# Substitution by substitution: a nanobody against a Deinococcus protein

The target is a carboxypeptidase regulatory-like domain-containing protein from Deinococcus.

Target sequence: MKTFTLATSLVLLAAGAADALTVRGSVAGGNLPPDLRVAGVVVTPFGQVVQEVSSVPVEKGQFSLELPATAPTARAQVALTPQNVNWPGVIDPVQVSGQAQVAELKLFTYRDQNNNGRRDENEQLREVMADVRGANLFVVWVNTDVNVTASKGFQAGLKRGWNAFLVDVGRAVNVQPFADTTVVTVRLGR

Starting nanobody, numbered sequentially along the chain: EVQLVESGGGLVQAGGSLGLSCSASGLTFSDNAMGWYRQAPGKQREFVARITSDGTIYYADTVKGRFTISRDNAKNTVYLQMNSLKPEDTAVYYCSSQLDVDDEYWGQGTLVTVSS

Co-folded model of the target and the binder:
Amino acid sequence: MKTFTLATSLVLLAAGAADALTVRGSVAGGNLPPDLRVAGVVVTPFGQVVQEVSSVPVEKGQFSLELPATAPTARAQVALTPQNVNWPGVIDPVQVSGQAQVAELKLFTYRDQNNNGRRDENEQLREVMADVRGANLFVVWVNTDVNVTASKGFQAGLKRGWNAFLVDVGRAVNVQPFADTTVVTVRLGR
Amino acid sequence: EVQLVESGGGLVQAGGSLGLSCSASGLTFSDNAMGWYRQAPGKQREFVARITSDGTIYYADTVKGRFTISRDNAKNTVYLQMNSLKPEDTAVYYCSSQLDVDDEYWGQGTLVTVSS
């Protein structure tokens, strides 16, 4: 008899605060390296990497990246200001509804060439884009609830913890929350 | 050994233009973000521009609309086209590449002087 010890109580530990987030995706293309991993990495408003917060293997072209409920380190957090909002679909002017600390997360890949489950020296990060039919995945952590608005209809209501959105940029900007059941497509660079 | 070599600095009159380039070796250029920073005398180094491997571009507010970053992956080179130059743009300009958290490489720098 196989006993499923599903830690449903562990899921409920995060239920009182929506601090955790899971990003499910598939990596486009054939002949993927067998040692490929997807990492969630906090970046500065100017795209500099600061903190890898999670990584998972790509198995059969798919991954499920779980972001921890723990906050990014203080070094990885920045004050939320109109000048620090360089997010997909954000066009000036930008308004923020209050004071907050934020951390933008981007997806990267790397090859775990020695299969130790960690990113070692010489296992370089490669930034990738994730989308659903052209709507870009955007992931951000915030220390308190705050709203961000910008031109062309950008509106994002951020709740304390990790937030994810799909951002579609056309004549107007559409921002929709990312559902846990949504599968993004990750495209490796050329 | 990662090496970044800037060129194209010089003296230019206010309102003029200048193009910088940075040749990179010892890294997989197409996989890495490339950036430009600058440092004026007595000031901290400040961010100017960055272009990621997927082509996302960032600018400091002080240069947006005047400077253009671009890259040529076939030549392992990143460029900074600087237009409408001001005396405040006078600085040593550094090319950078970040390979990992806390693992950032810098060139030797190229001096740009903007006279009024």

All structures and outcomes here are computed predictions, and none was measured in an experiment.

## 1. Thr52 and Val101

The first design changed the nanobody's threonine 52 to isoleucine and valine 101 to isoleucine. Thr52, in CDR2, grazed the target's Glu127, while Val101, in CDR3, rested against the target's Val49 and Val50.

The pair heavily underperformed the starting design in silico and was dropped. No reliable binding arrangement emerged. Both substitutions added bulk, but this design could not show which mattered.

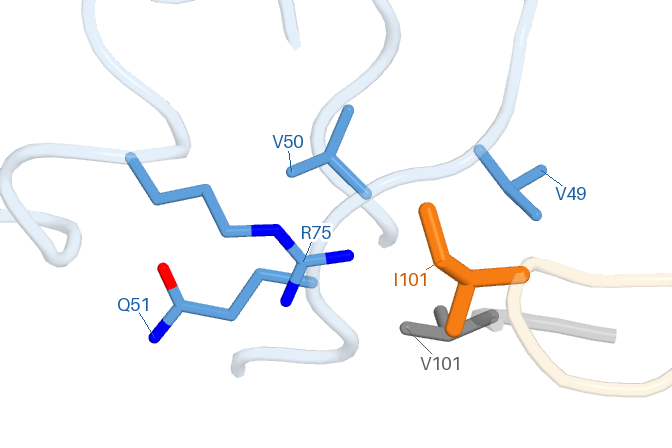
Valine 101 to isoleucine, overlaid on the earlier pose near target Val49 and Val50, with the old side chain gray, the new one orange and target residues blue. These views use one predicted model apiece and draw its polar contacts as dashes; the description keeps to bonds found in a majority of the models.

## 2. Asn32 and Ser53

Next came asparagine 32 to histidine and serine 53 to threonine. Asn32, in CDR1, formed a hydrogen bond with the target's Gln124, and Ser53 lay at the edge of target Glu127.

Predicted binding was sharply reduced, so the starting design stayed. The complex could not be modelled with confidence. Either the new ring or the added methyl group may have fitted poorly.

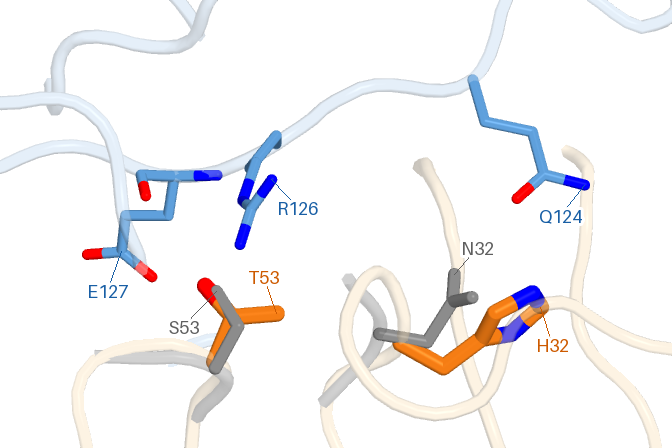
Serine 53 to threonine and asparagine 32 to histidine, overlaid on the earlier pose near target Gln124, Arg126 and Glu127.

## 3. Asn32 and Leu99

This design combined asparagine 32 to tyrosine with leucine 99 to arginine. Asn32 had its hydrogen bond to target Gln124, and Leu99, in CDR3, brushed target Gln124 and Leu125.

The calculation disfavored the combination, which was set aside. Its placement on the target was uncertain. Two larger side chains beside Gln124 may have crowded one another, though neither was tested alone.

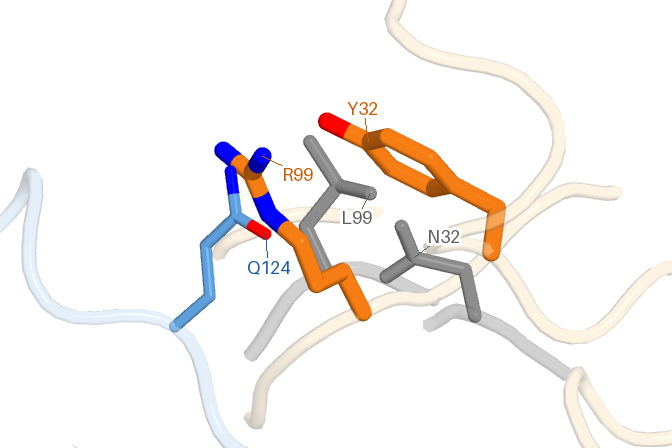
Leucine 99 to arginine and asparagine 32 to tyrosine, shown with target Gln124.

## 4. Thr56 and Asp102

The substitutions here were threonine 56 to methionine and aspartate 102 to asparagine. Thr56 made only glancing contact with the target's Lys106, whereas Asp102 formed a salt bridge with the target's Arg75.

The result was a poorer predicted binder than the starting design, and it was not kept. No dependable pose was found. Asparagine keeps aspartate's shape without its charge, so losing the salt bridge is a plausible cause, but the methionine may have contributed.

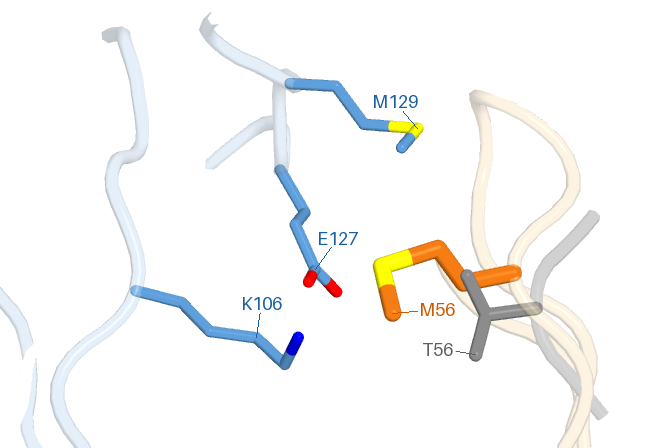
Threonine 56 to methionine, shown with target Lys106, Glu127 and Met129.

## 5. Tyr58

A single substitution took tyrosine 58 to arginine. This CDR2 tyrosine lay against the target's Pro45, Phe46, Gly47 and Asn86 and was hydrogen bonded to its Lys106.

The change was predicted to be very damaging and was discarded. The nanobody no longer had a well-defined position. A flat ring probably suits this largely nonpolar loop, while arginine is flexible and would bring positive charge toward Lys106.

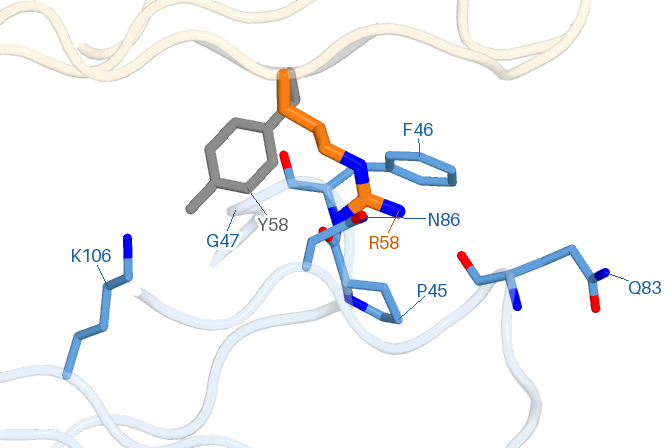
Tyrosine 58 to arginine, overlaid on the earlier pose near target Pro45, Phe46, Gly47 and Lys106.

## 6. Thr52

Threonine 52 to isoleucine was now tried alone. The threonine's only contact with the target was a faint one with Glu127.

This design fell far below the starting nanobody in silico and was dropped. Again there was no trustworthy pose. The substitution was thus enough to account for the first design's result, leaving the effect of Ile101 unknown. So slight a contact does not explain the loss, although threonine's size and shape may help support CDR2.

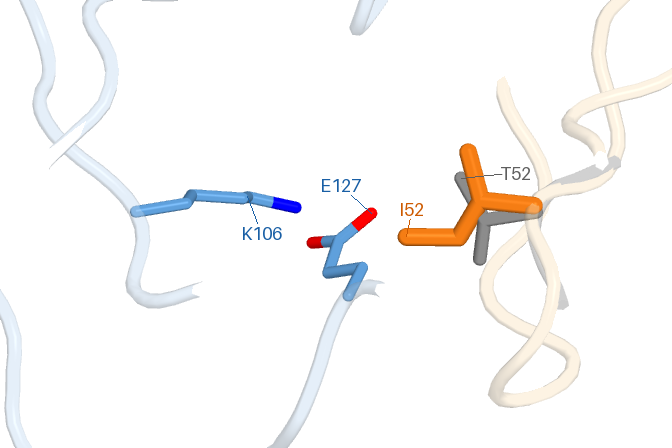
Threonine 52 to isoleucine, overlaid on the earlier pose near target Lys106 and Glu127.

## 7. Thr56

This design changed threonine 56 to arginine, at the CDR2 position that only just reached target Lys106.

It outperformed the starting nanobody in silico and became the best design so far. Arg56 formed a salt bridge with the target's Glu104 and a hydrogen bond to the backbone of its Asn86. The longer side chain apparently found partners beyond threonine's reach, outweighing the cost of lying near the positive Lys106.

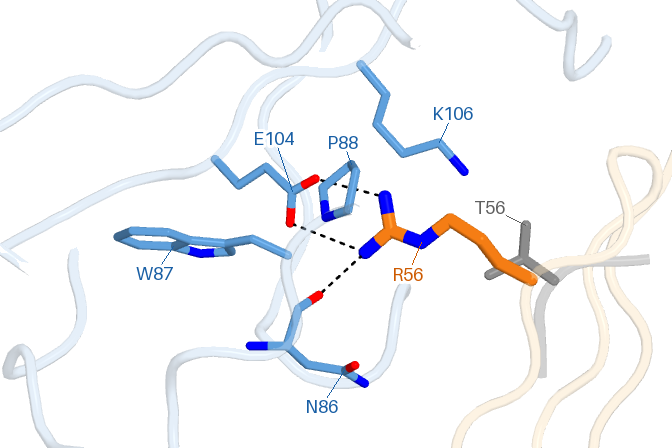
Threonine 56 to arginine, shown with target Asn86, Glu104 and Lys106.

## 8. Asp31

With Arg56 in place, the next substitution was aspartate 31 to glutamine. Asp31, in CDR1, leaned on the target's Arg126 and formed a salt bridge with it, while its backbone was hydrogen bonded to that of target Glu127.

Predicted binding improved, and Gln31 was carried forward. The salt bridge was gone, but glutamine still lay against Arg126, reached target Leu188 and added a hydrogen bond to the Glu127 backbone. The nanobody's Thr28 also engaged Arg126, and its Asn32 bonded to the backbone of target Leu125. A closer overall fit of CDR1 seems to have been worth more than the charge pair.

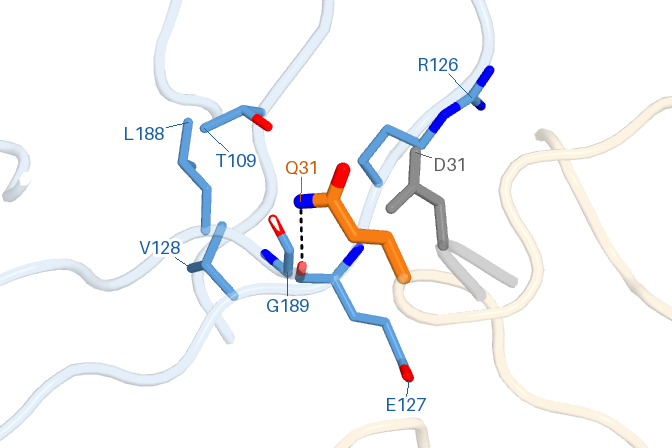
Aspartate 31 to glutamine, shown with target Arg126, Glu127 and Leu188.

## 9. Asp54 and Leu99

Aspartate 54 to glutamate was paired with leucine 99 to lysine. In the best design so far, Asp54 touched the target's Met129. Leu99 sat against target Gln124 and shared a backbone hydrogen bond with target Leu125.

The calculation strongly disfavored the pair, and neither substitution was kept. The binding geometry could not be resolved. As in design 3, position 99 had gained a positive charge, making the lysine a tentative suspect.

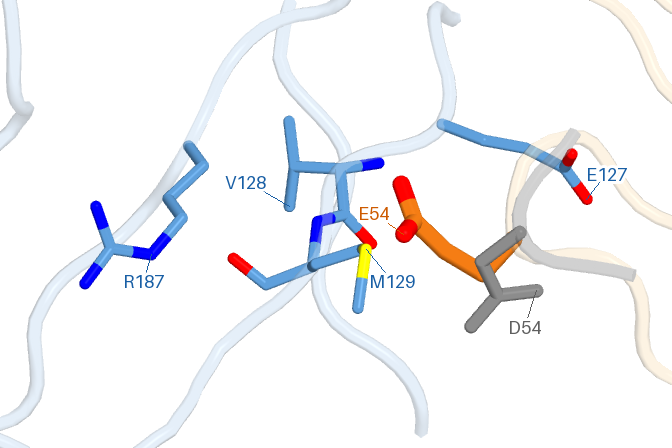
Aspartate 54 to glutamate, overlaid on the earlier pose near target Glu127, Val128 and Met129.

## 10. Ser53 and Asp54

This design joined serine 53 to asparagine with aspartate 54 to glutamate. Ser53 by now lay against target Glu127 and was hydrogen bonded to it, and Asp54 contacted target Met129.

Together they made a better predicted binder, which became the best design so far. Asn53 bonded to the backbone of Glu127, and Glu54 kept the Met129 contact. In CDR3, Asp100 gained contact with target Leu125 and Val101 with target Gln51. In CDR1, Thr28 lost Arg126 and Gln31 lost its backbone-to-backbone bond with Glu127.

The gain may reflect this resettling and cannot be assigned to either substitution. Glu54 was evidently acceptable here, which deepened the suspicion of Lys99 in design 9.

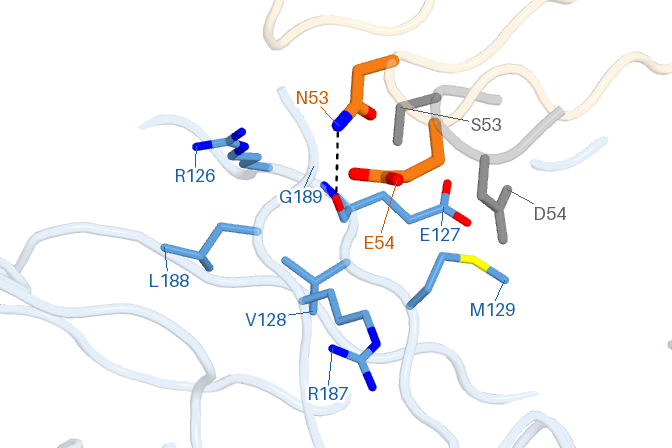
Aspartate 54 to glutamate and serine 53 to asparagine, shown with target Glu127, Val128 and Met129.

## 11. Asn32 and Arg56

Asparagine 32 to methionine came together with arginine 56 to threonine, a return to the original residue. Asn32 now only skimmed target Gln124 and Leu125. Arg56 no longer showed its earlier bonds but remained near the like-charged target Lys106.

The combination was predicted to be advantageous, and both substitutions were carried forward. Met32 settled against Gln124, Thr56 lightly touched Lys106, and the nanobody's Glu54 gained contact with target Glu127. Flexible methionine may fit beside Gln124 better than the rings tried earlier, and removing an unpaired arginine may have eased repulsion. Their shares could not be separated.

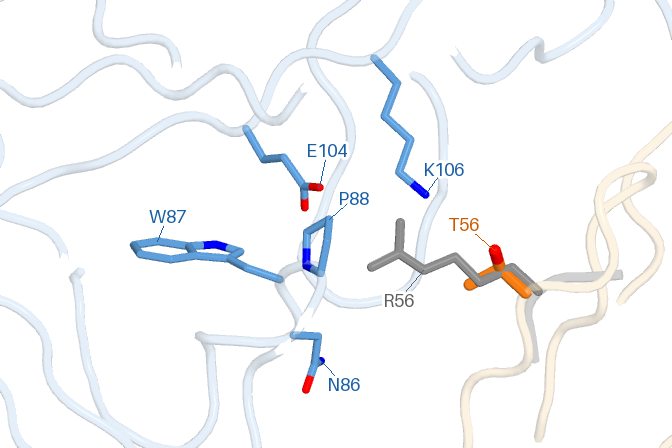
Arginine 56 to threonine, shown with target Asn86, Glu104 and Lys106.

## 12. Thr52 and Leu99

The next pair was threonine 52 to asparagine and leucine 99 to lysine. Thr52 still grazed target Glu127, and Leu99 retained its contact with Gln124 and its backbone bond to Leu125.

Predicted binding was greatly reduced, so design 11 stood. Asn52 gained a hydrogen bond to Glu127 and Lys99 kept leucine's contacts, but the nanobody shifted and its Glu54 lost touch with Glu127. The local contacts do not explain so large a drop. Both positions had featured in earlier losses, and either could have been responsible.

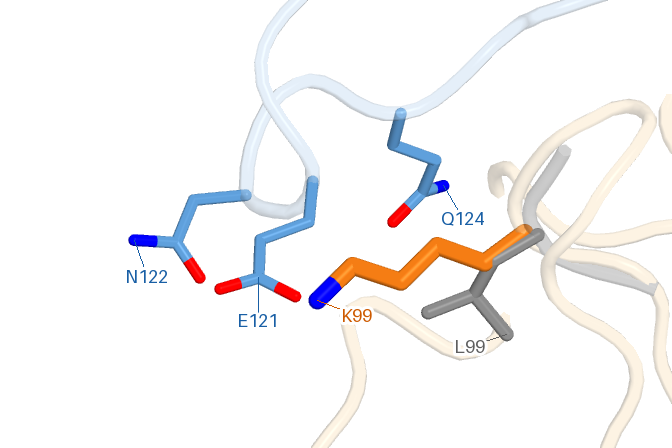
Leucine 99 to lysine, shown with target Glu121, Asn122 and Gln124.

## 13. Glu54 and Tyr58

This design changed glutamate 54 to serine and tyrosine 58 to valine. Glu54 stretched along the target's Glu127, Val128 and Met129. Tyr58 covered target Pro45, Phe46 and Gly47 and was hydrogen bonded to Lys106.

It was a much poorer predicted binder and was dropped. No convincing complex was obtained. Shortening both side chains probably removed contact surface at separate patches, though the individual costs are unknown.

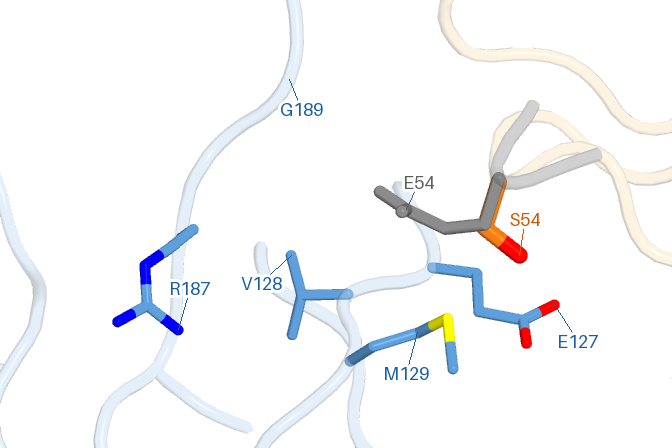
Glutamate 54 to serine, overlaid on the earlier pose near target Glu127, Val128 and Met129.

## 14. Asp102

The lone substitution was aspartate 102 to tryptophan, at the CDR3 residue that formed a salt bridge with target Arg75.

The calculation disfavored it by a wide margin, leaving the best design so far in place. The nanobody could not be positioned reliably. Tryptophan adds bulk and, like the asparagine in design 4, lacks a negative charge. Both results suggest that Arg75 needs an acidic partner.

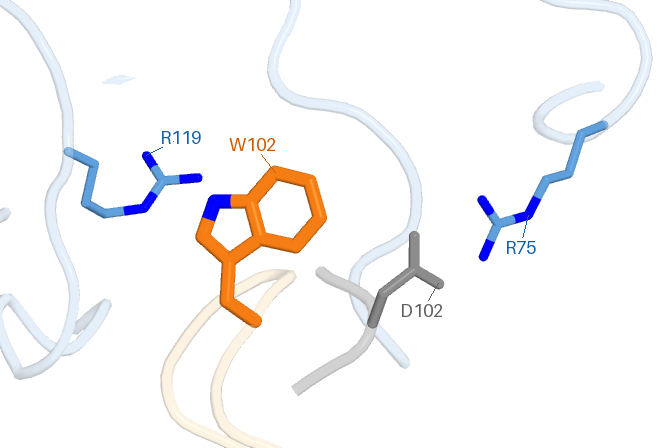
Aspartate 102 to tryptophan, overlaid on the earlier pose near target Arg75 and Arg119.

## 15. Leu99

Here the substitution was leucine 99 to tyrosine. The leucine's side chain met target Gln124, and its backbone bonded to target Leu125.

Predicted binding was essentially unchanged, and leucine was retained. Tyr99 preserved the backbone bond but gave up the Gln124 contact. That contact therefore seems dispensable, and bulk alone is unlikely to explain the losses in designs carrying lysine or arginine here.

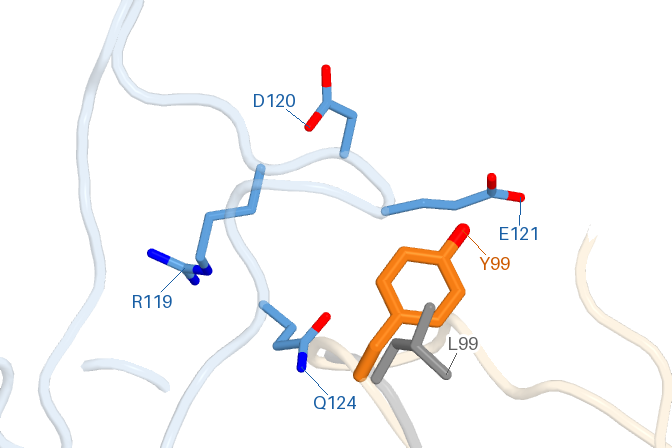
Leucine 99 to tyrosine, shown with target Arg119, Glu121 and Gln124.

## 16. Tyr58

This design took tyrosine 58 to asparagine, replacing the side chain that spanned target Pro45, Phe46 and Gly47 and bonded to Lys106.

It severely underperformed in silico and was not kept. Its pose was too uncertain to interpret. Asparagine can form hydrogen bonds but lacks tyrosine's reach and broad face. Arginine and valine also lack that aromatic face, which is probably what this loop requires.

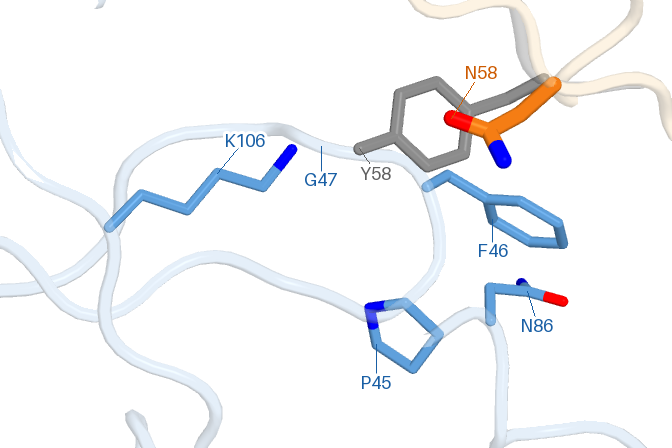
Tyrosine 58 to asparagine, overlaid on the earlier pose near target Pro45, Phe46, Gly47 and Lys106.

## What the predictions favor

Design 11 was the best overall, a far better predicted binder than the starting nanobody, with a confidently modelled interface. It carried aspartate 31 to glutamine, asparagine 32 to methionine, serine 53 to asparagine and aspartate 54 to glutamate. Position 56 ended as it began, with threonine.

Final nanobody: EVQLVESGGGLVQAGGSLGLSCSASGLTFSQMAMGWYRQAPGKQREFVARITNEGTIYYADTVKGRFTISRDNAKNTVYLQMNSLKPEDTAVYYCSSQLDVDDEYWGQGTLVTVSS

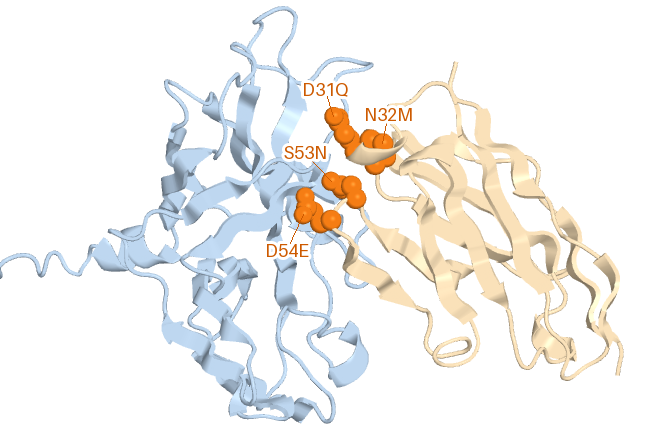
The whole final complex, with the target pale blue, the nanobody pale orange and side chains that differ from the start as orange spheres.

Against the target's stretch from Pro45 to Val50, the predictions favor keeping the nanobody's Tyr58, with its ring on the loop and its hydroxyl available to target Lys106. Nearby, the nanobody's Phe47 and Val101 supplied nonpolar contacts, and its Tyr37, Arg50 and Gln98 supplied hydrogen bonds, though none of these was tested alone.

The target's Arg75 and Arg119 paired with the nanobody's Asp102 and Asp100, and the predictions support keeping the acid at 102 in particular. Target Arg126 did not need an acidic partner, since neutral Gln31 was favored there.

Along the target's Gln124 to Met129, the predictions favor flexible Met32, an amide at 53 that bonds to the backbone, and the long Glu54, each of which arrived as half of a pair. Nanobody position 99 contributed a backbone bond and accepted either leucine or tyrosine.

The calculations argue against replacing the nanobody's Tyr58 or Thr52, or removing the charge at 102. Less firmly, because these came only with other substitutions, they disfavor rings at 32 and positive charge at 99. Arginine at 56 appeared useful only while it had partners to offset its closeness to the target's Lys106.